Interviewer: What part of the target does the binder cover?

Designer: A stretch of loops, with a little helix and strand, on a bacterial UBP-type domain-containing protein. It mixes hydrophobic side chains with polar and charged ones.

Interviewer: Here is the target: MAQECAHLDQIRITDTDKHVCEDCVKTGSSWVHLRLCLSCGHVGCCDSSPNRHASKHFITSGHPLVRSIEAGESWVWCYVDRVVAGELAE

And here is the starting nanobody: QVQLVESGGGLVQAGDSLRLSCAASGRTSSIIYEGWFRQAPGKERERVASIFVSYGTTDYADSVKGRFTISRDNAKRTLYLQMNTLKPEDTAVYYCAALDRYNTWYWGQGTQVTVSS

Predicted complex (target, then binder):
């Protein structure tokens, strides 16, 4: 069940063909899982990854919402409200 | 396994052009991202240009935009870097790199490019 989130009106992008962490590839680094920024389309690595680029993107951009782009996952996370804010269809 | 072999480096004058080639062999069907990196003495390796294999989207370091062009010949499994208007600051060892869908990087041995004034 989705939690209340005040930021769903900031969704602009819901899908991507990019299956790499955009920042890791600039240095030849690796990641564990990928997150898509729903405001601008940035693809960054998850917090279990060495570099944690999705969280860093939130810190620098203020964009509140990411979705998982891992197979079988559909959840949306809000960094500001710290909740699962919903799900998006593949 | 994927093997990458660079060629086309050399010594040139400022303002000249040079074209680098990267021949890929082995199990290349899983490659999703390719690029050129360079490393000058005493500096960290930096990404110069890159391409998403299936989508064709390219990206460039700011220092080479407008001068360098990355391209790929799928039939030959060869990645190219066309370097125009070369500057002494472009002097470096240039590496070809590829990333597969299993998150593994493959690197060439590098080819030297030296630009004299």
């Amino acid at each position: 069940m989705a939690q209340e989130c005040a930021h769903l009106d900031q969704i602009r992008i819901t899908d991507t063909d990019k299956h790499v962490c955009e920042d890791c590839v600039k240095t030849g680094s690796s990641w564990v899982h990928l997150r898509l920024c729903l405001s601008c389309g940035h693809v960054g690595c998850c917090d279990s990854s060495p570099n944690r680029h999705a969280s860093k993107h939130f810190i620098t951009s203020g964009h509140p919402l990411v979705r998982s782009i891992e197979a079988g996952e559909s959840w949306v996370w809000c960094y500001v409200d710290r909740v699962v804010a919903g799900e998006l269809a593949e | 396994q994927v093997q990458l072999v660079e060629s086309g480096g050399g010594l040139v004058q400022a303002g000249d052009s040079l074209r680098l080639s990267c021949a890929a062999s082995g199990r290349t069907s899983s490659i999703i991202y390719e690029g050129w990196f360079r490393q000058a003495p005493g500096k960290e390796r930096e990404r110069v240009a890159s391409i998403f294999v299936s989508y064709g989207t390219t990206d460039y370091a700011d220092s080479v935009k407008g001068r360098f062009t990355i391209s790929r010949d799928n039939a030959k499994r060869t990645l190219y870097l066309q370097m125009n208007t070369l500057k002494p600051e472009d002097t470096a060892v240039y590496y070809c790199a590829a990333l597969d869908r299993y998150n593994t990087w493959y690197w060439g041995q590098g080819t030297q490019v030296t630009v004299s004034s």

How should we read them?

Designer: Numbering runs sequentially along each chain, with no antibody scheme. Every structure and effect on binding here is predicted, not measured. The starting design has no reliable placement on the target, and each round is compared with the current lead.

Interviewer: What comes of threonine in place of the binder's Tyr55, in CDR2?

Designer: It is expected to help, and this design becomes the current lead. The smaller threonine makes no consistent contact with the target at this stage, so the contacts don't explain the gain.

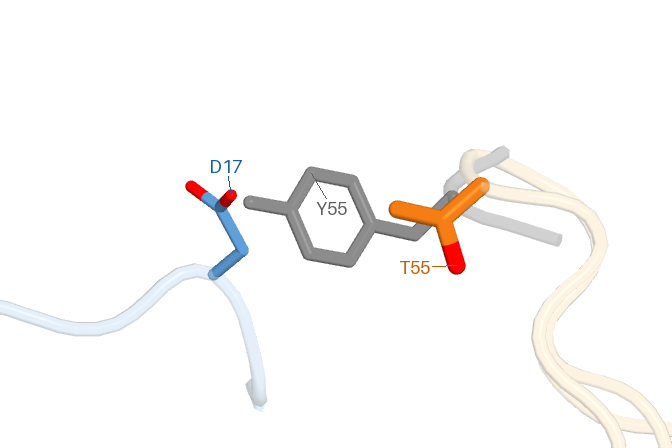
Threonine in place of Tyr55 is shown with target Asp17, with the old side chain gray, the new one orange and the target's residues blue. Here and below, any dashes link polar atoms that lie close in one sampled model; the text goes by what most predictions agree on, which may be fewer bonds.

Interviewer: And tyrosine in place of Asn103, in CDR3?

Designer: This is expected to help greatly, and it carries forward. Asparagine lies against the target's Ser30 and Trp31, hydrogen bonding to the latter's backbone. Tyrosine spans the target's Trp31, Val32, Leu34 and Glu70, and hydrogen bonds to that glutamate. A ring with a polar tip seems to suit a hydrophobic patch bordered by an acid. Elsewhere, binder Tyr33 gains contact with target Val20, and binder Arg47 no longer holds its positive charge near that of target Lys26.

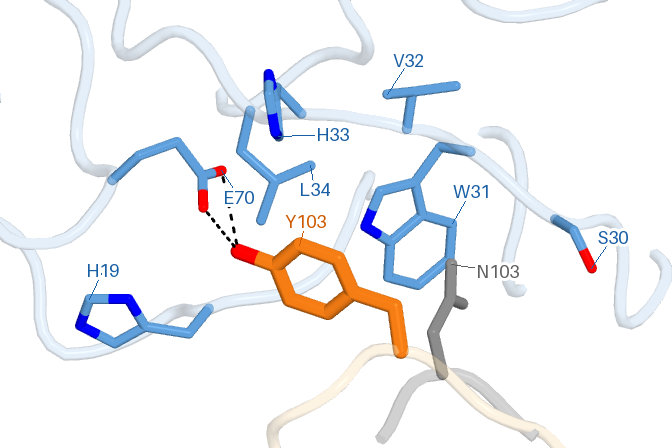
Tyrosine in place of Asn103 is shown with target Trp31, Val32, Leu34 and Glu70.

Interviewer: What about asparagine in place of Trp105, also in CDR3?

Designer: Expect it to hurt badly, so tryptophan stays. Its rings rest on the target's Val25 and Gly28, and it hydrogen bonds to the backbone of Gly28 and Ser29. With asparagine, the binder has no dependable pose, probably because a small amide cannot cover that surface.

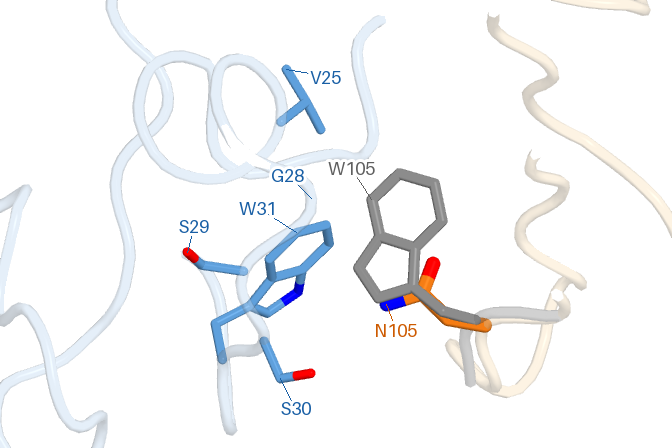
Asparagine in place of Trp105, laid onto the earlier pose, is shown with target Val25 and Gly28 through Trp31.

Interviewer: How does isoleucine in place of Thr55 fare?

Designer: It is expected to make no real difference, and threonine remains. In the current lead, threonine now touches target Asp17, and isoleucine does too. The hydroxyl therefore seems unimportant.

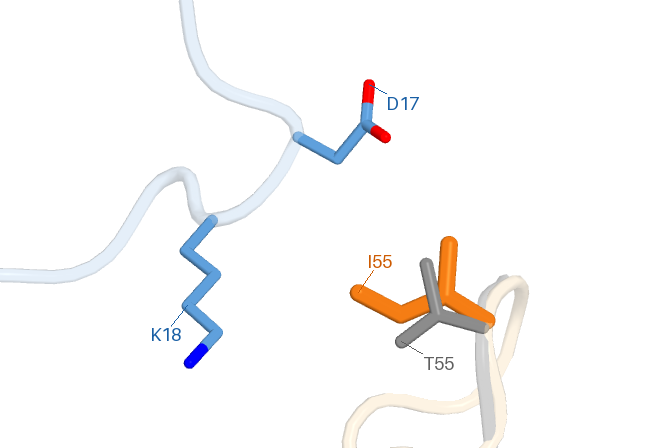
Isoleucine in place of Thr55 is shown with target Asp17 and Lys18.

Interviewer: Suppose we have glycine in place of Tyr103?

Designer: That is expected to hurt severely, and it is dropped. Glycine has no side chain to cover the target's hydrophobic patch or reach its Glu70, and the binder's placement becomes uncertain.

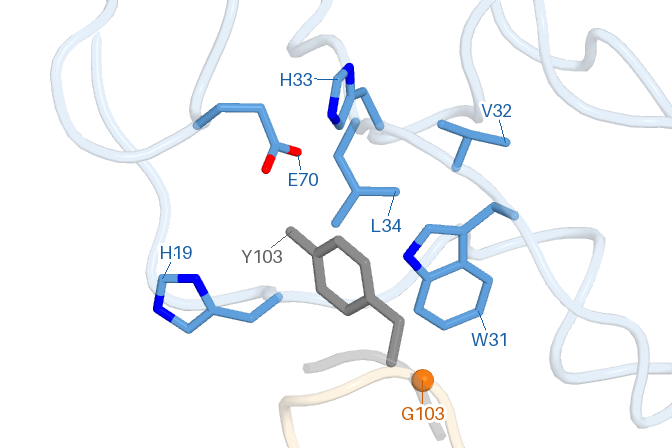
Glycine in place of Tyr103 is shown with target Trp31, Val32, Leu34 and Glu70.

Interviewer: What does valine in place of Leu99 do, in CDR3?

Designer: The edit is expected to help, and it joins Thr55 and Tyr103 in the current lead. Both side chains touch target Trp31, so the visible change is nearby. Binder Trp105 gains contact with the target's Ser29 and Trp31, while giving up its hydrogen bond to the Gly28 backbone. The shorter valine may leave it room to settle.

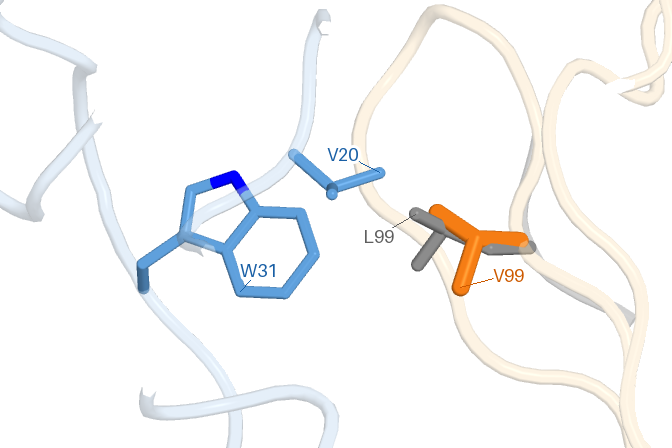
Valine in place of Leu99 is shown with target Val20 and Trp31.

Interviewer: And lysine in place of Tyr103?

Designer: We expect it to hurt a great deal, so tyrosine stays. Lysine could in principle pair with target Glu70, but here it lies against the target's Trp31 and hydrogen bonds to the Val32 backbone, leaving Leu34 and Glu70 behind. Binder Trp105 loses its new contacts, framework Phe37 leaves target Val25, and binder Arg47 again brings its charge near target Lys26.

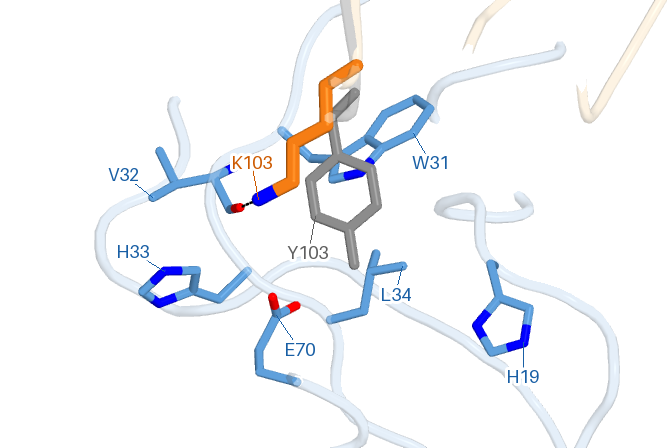
Lysine in place of Tyr103 is shown with target Trp31, Val32, Leu34 and Glu70.

Interviewer: In CDR1, what about leucine in place of Ile32?

Designer: It is expected to hurt and isn't kept. Isoleucine sits against target His19, whereas leucine only grazes it. The two are the same size, so the position of the branch probably matters.

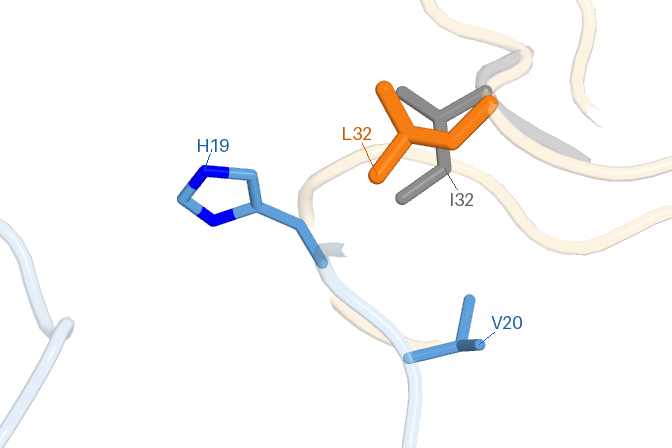
Leucine in place of Ile32 is shown with target His19 and Val20.

Interviewer: Next door, asparagine in place of Tyr33?

Designer: This one is expected to hurt heavily, leaving the current lead unchanged. Tyrosine covers the target's Val20 and Val25, while the variant finds no convincing pose. A short polar group is likely a poor partner for those hydrophobic side chains.

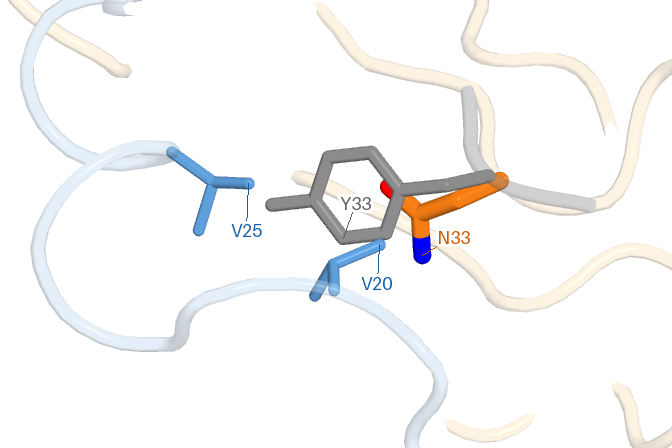
Asparagine in place of Tyr33, laid onto the earlier pose, is shown with target Val20 and Val25.

Interviewer: What happens with asparagine in place of Tyr103, restoring the original residue?

Designer: The reversal is expected to hurt badly and is set aside. Asparagine touches target Trp31 and hydrogen bonds to it and to the Val32 backbone, but misses Leu34 and Glu70. Those bonds apparently cannot replace tyrosine's reach.

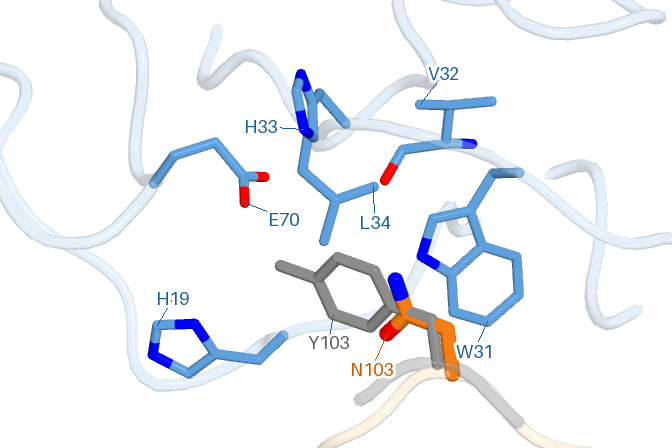
Asparagine in place of Tyr103 is shown with target Trp31, Val32, Leu34 and Glu70.

Interviewer: And methionine in place of Trp105?

Designer: It is expected to hurt severely, so it goes no further. Tryptophan now lies across the target's Val25 and the run from Gly28 to Trp31, hydrogen bonding to the Ser29 backbone. With methionine, no trustworthy pose emerges, which suggests that being hydrophobic is not enough.

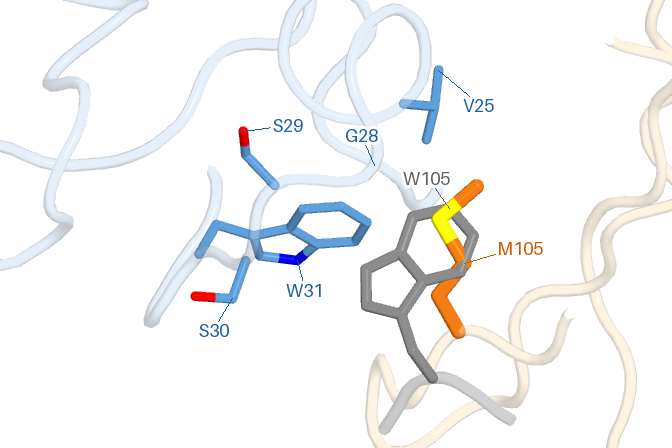
Methionine in place of Trp105 is shown with target Val25 and Gly28 through Trp31.

Interviewer: How about phenylalanine in place of Trp105?

Designer: That is expected to hurt, though less than methionine, and tryptophan stays. Phenylalanine keeps contact with the target's Gly28 and Trp31 but loses Val25, Ser29, Ser30 and the backbone hydrogen bond. A flat ring seems to do part of the job, with tryptophan adding breadth and a hydrogen bond donor.

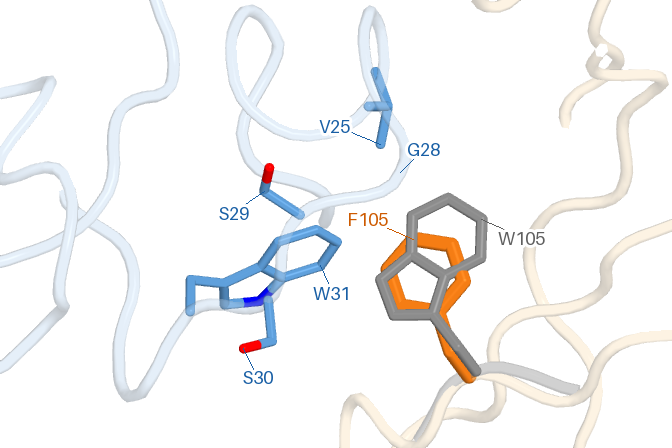
Phenylalanine in place of Trp105 is shown with target Val25 and Gly28 through Trp31.

Interviewer: What follows from histidine in place of Tyr103?

Designer: Expect this to hurt greatly, and it is discarded. Histidine touches the target's Trp31 and Leu34 and hydrogen bonds to Trp31, but loses Val32 and Glu70, perhaps because it is shorter. Binder Trp105 also slips from the target's Ser29 and Trp31.

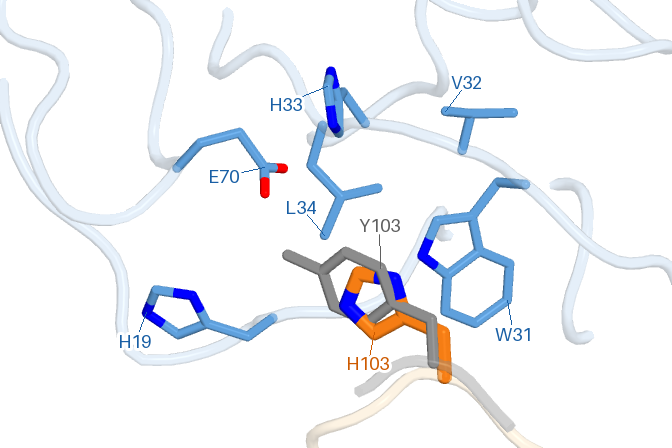
Histidine in place of Tyr103 is shown with target Trp31, Val32, Leu34 and Glu70.

Interviewer: And glycine in place of Tyr103, now that Val99 is present?

Designer: In this round too it is expected to hurt severely, and tyrosine remains. There is a pose this time, but glycine only brushes the target's Ser30 and Trp31. Binder Phe37 leaves target Val25, and binder Arg47 loses its backbone hydrogen bond with target Lys26. Small gains, such as binder Ile32 meeting target Val20, apparently don't compensate.

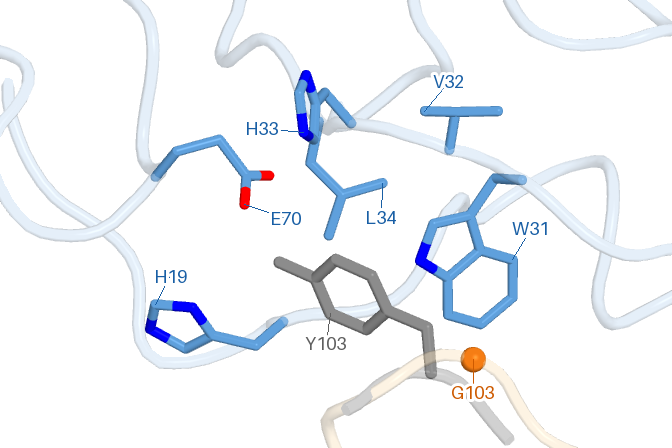
Glycine in place of Tyr103 is shown with target Trp31, Val32, Leu34 and Glu70.

Interviewer: What about lysine in place of Val99?

Designer: The edit is expected to hurt a lot, so valine stays. Valine rests against target Trp31, while lysine leaves the binder without a settled placement. A long, charged side chain probably fits poorly where compact valine already outdoes leucine.

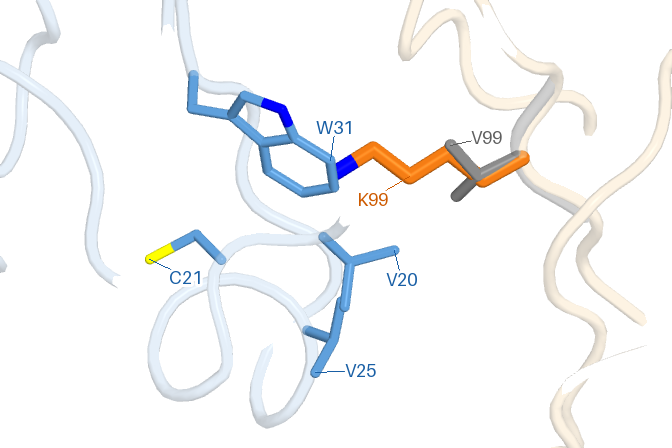
Lysine in place of Val99, laid onto the earlier pose, is shown with target Val20, Val25 and Trp31.

Interviewer: And methionine in place of Tyr33?

Designer: It is expected to hurt, though less than asparagine, and isn't adopted. Methionine still touches the target's Val20 and Val25, so the contacts explain little. Binder Ile32 gains target Val20, while binder Trp105 loses target Ser29. A rigid ring may support the interface better than a flexible chain.

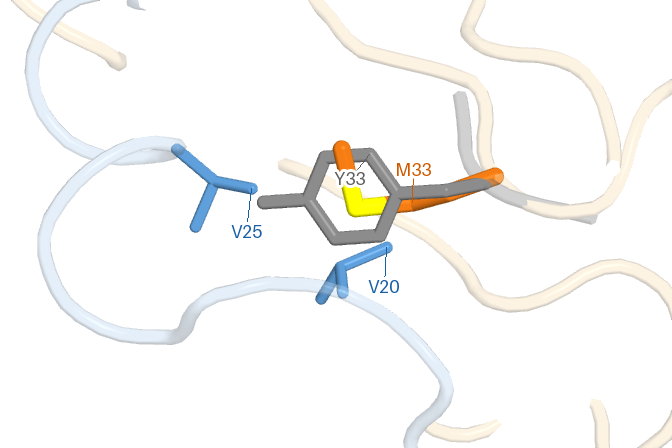
Methionine in place of Tyr33 is shown with target Val20 and Val25.

Interviewer: What does serine in place of Ile32 bring?

Designer: We expect it to hurt, so isoleucine is retained. Serine hardly reaches target His19, and binder Phe37 loses contact with target Thr27. As with leucine, a looser fit against the histidine is a plausible cause.

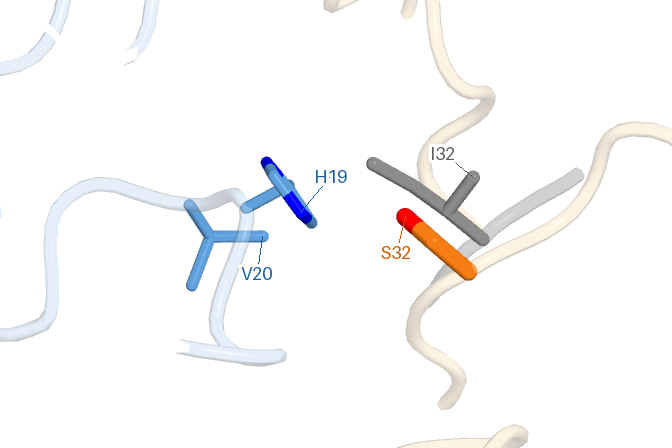
Serine in place of Ile32 is shown with target His19 and Val20.

Interviewer: And phenylalanine in place of Tyr103?

Designer: That is expected to hurt badly, and the current lead stands. Only the hydroxyl is removed, yet the binder no longer has a reliable pose. This suggests that the hydrogen bond to target Glu70 is central and that the ring alone is insufficient.

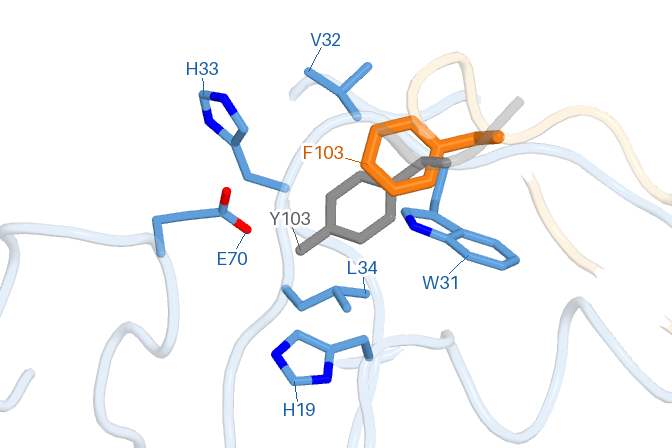
Phenylalanine in place of Tyr103 is shown with target Trp31, Val32, Leu34 and Glu70.

Interviewer: Which design comes out best overall?

Designer: The one with threonine in place of Tyr55, valine in place of Leu99 and tyrosine in place of Asn103. It is predicted to bind far better than the start, with a confidently modelled interface.

Its sequence is: QVQLVESGGGLVQAGDSLRLSCAASGRTSSIIYEGWFRQAPGKERERVASIFVSTGTTDYADSVKGRFTISRDNAKRTLYLQMNTLKPEDTAVYYCAAVDRYYTWYWGQGTQVTVSS

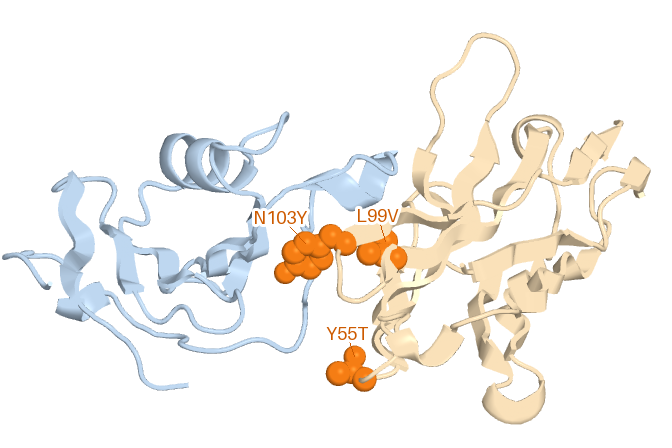
The whole final complex is shown with the target pale blue, the binder pale orange and the side chains that differ from the start as orange spheres.

Interviewer: So what does this target want from a binder?

Designer: The predictions favor large aromatic side chains in CDR3 that also hydrogen bond. Binder Tyr103 covers the target's Trp31, Val32 and Leu34 while bonding to Glu70, and binder Trp105 lies along the target's Gly28 to Trp31 and bonds to its backbone. Beside them, they favor compact, hydrophobic Val99.

In CDR1, they favor Tyr33 over the target's Val20 and Val25, and Ile32 against its His19. Position 55 takes threonine or isoleucine about equally. Binder Phe52 and framework residues Phe37, Arg47 and Trp107 complete the interface, though no round tests them.

The predictions argue against shrinking the aromatic residues at 33, 103 and 105, or putting lysine at 99 or 103. Even conservative edits, such as leucine in place of Ile32 or phenylalanine in place of Tyr103, are expected to hurt.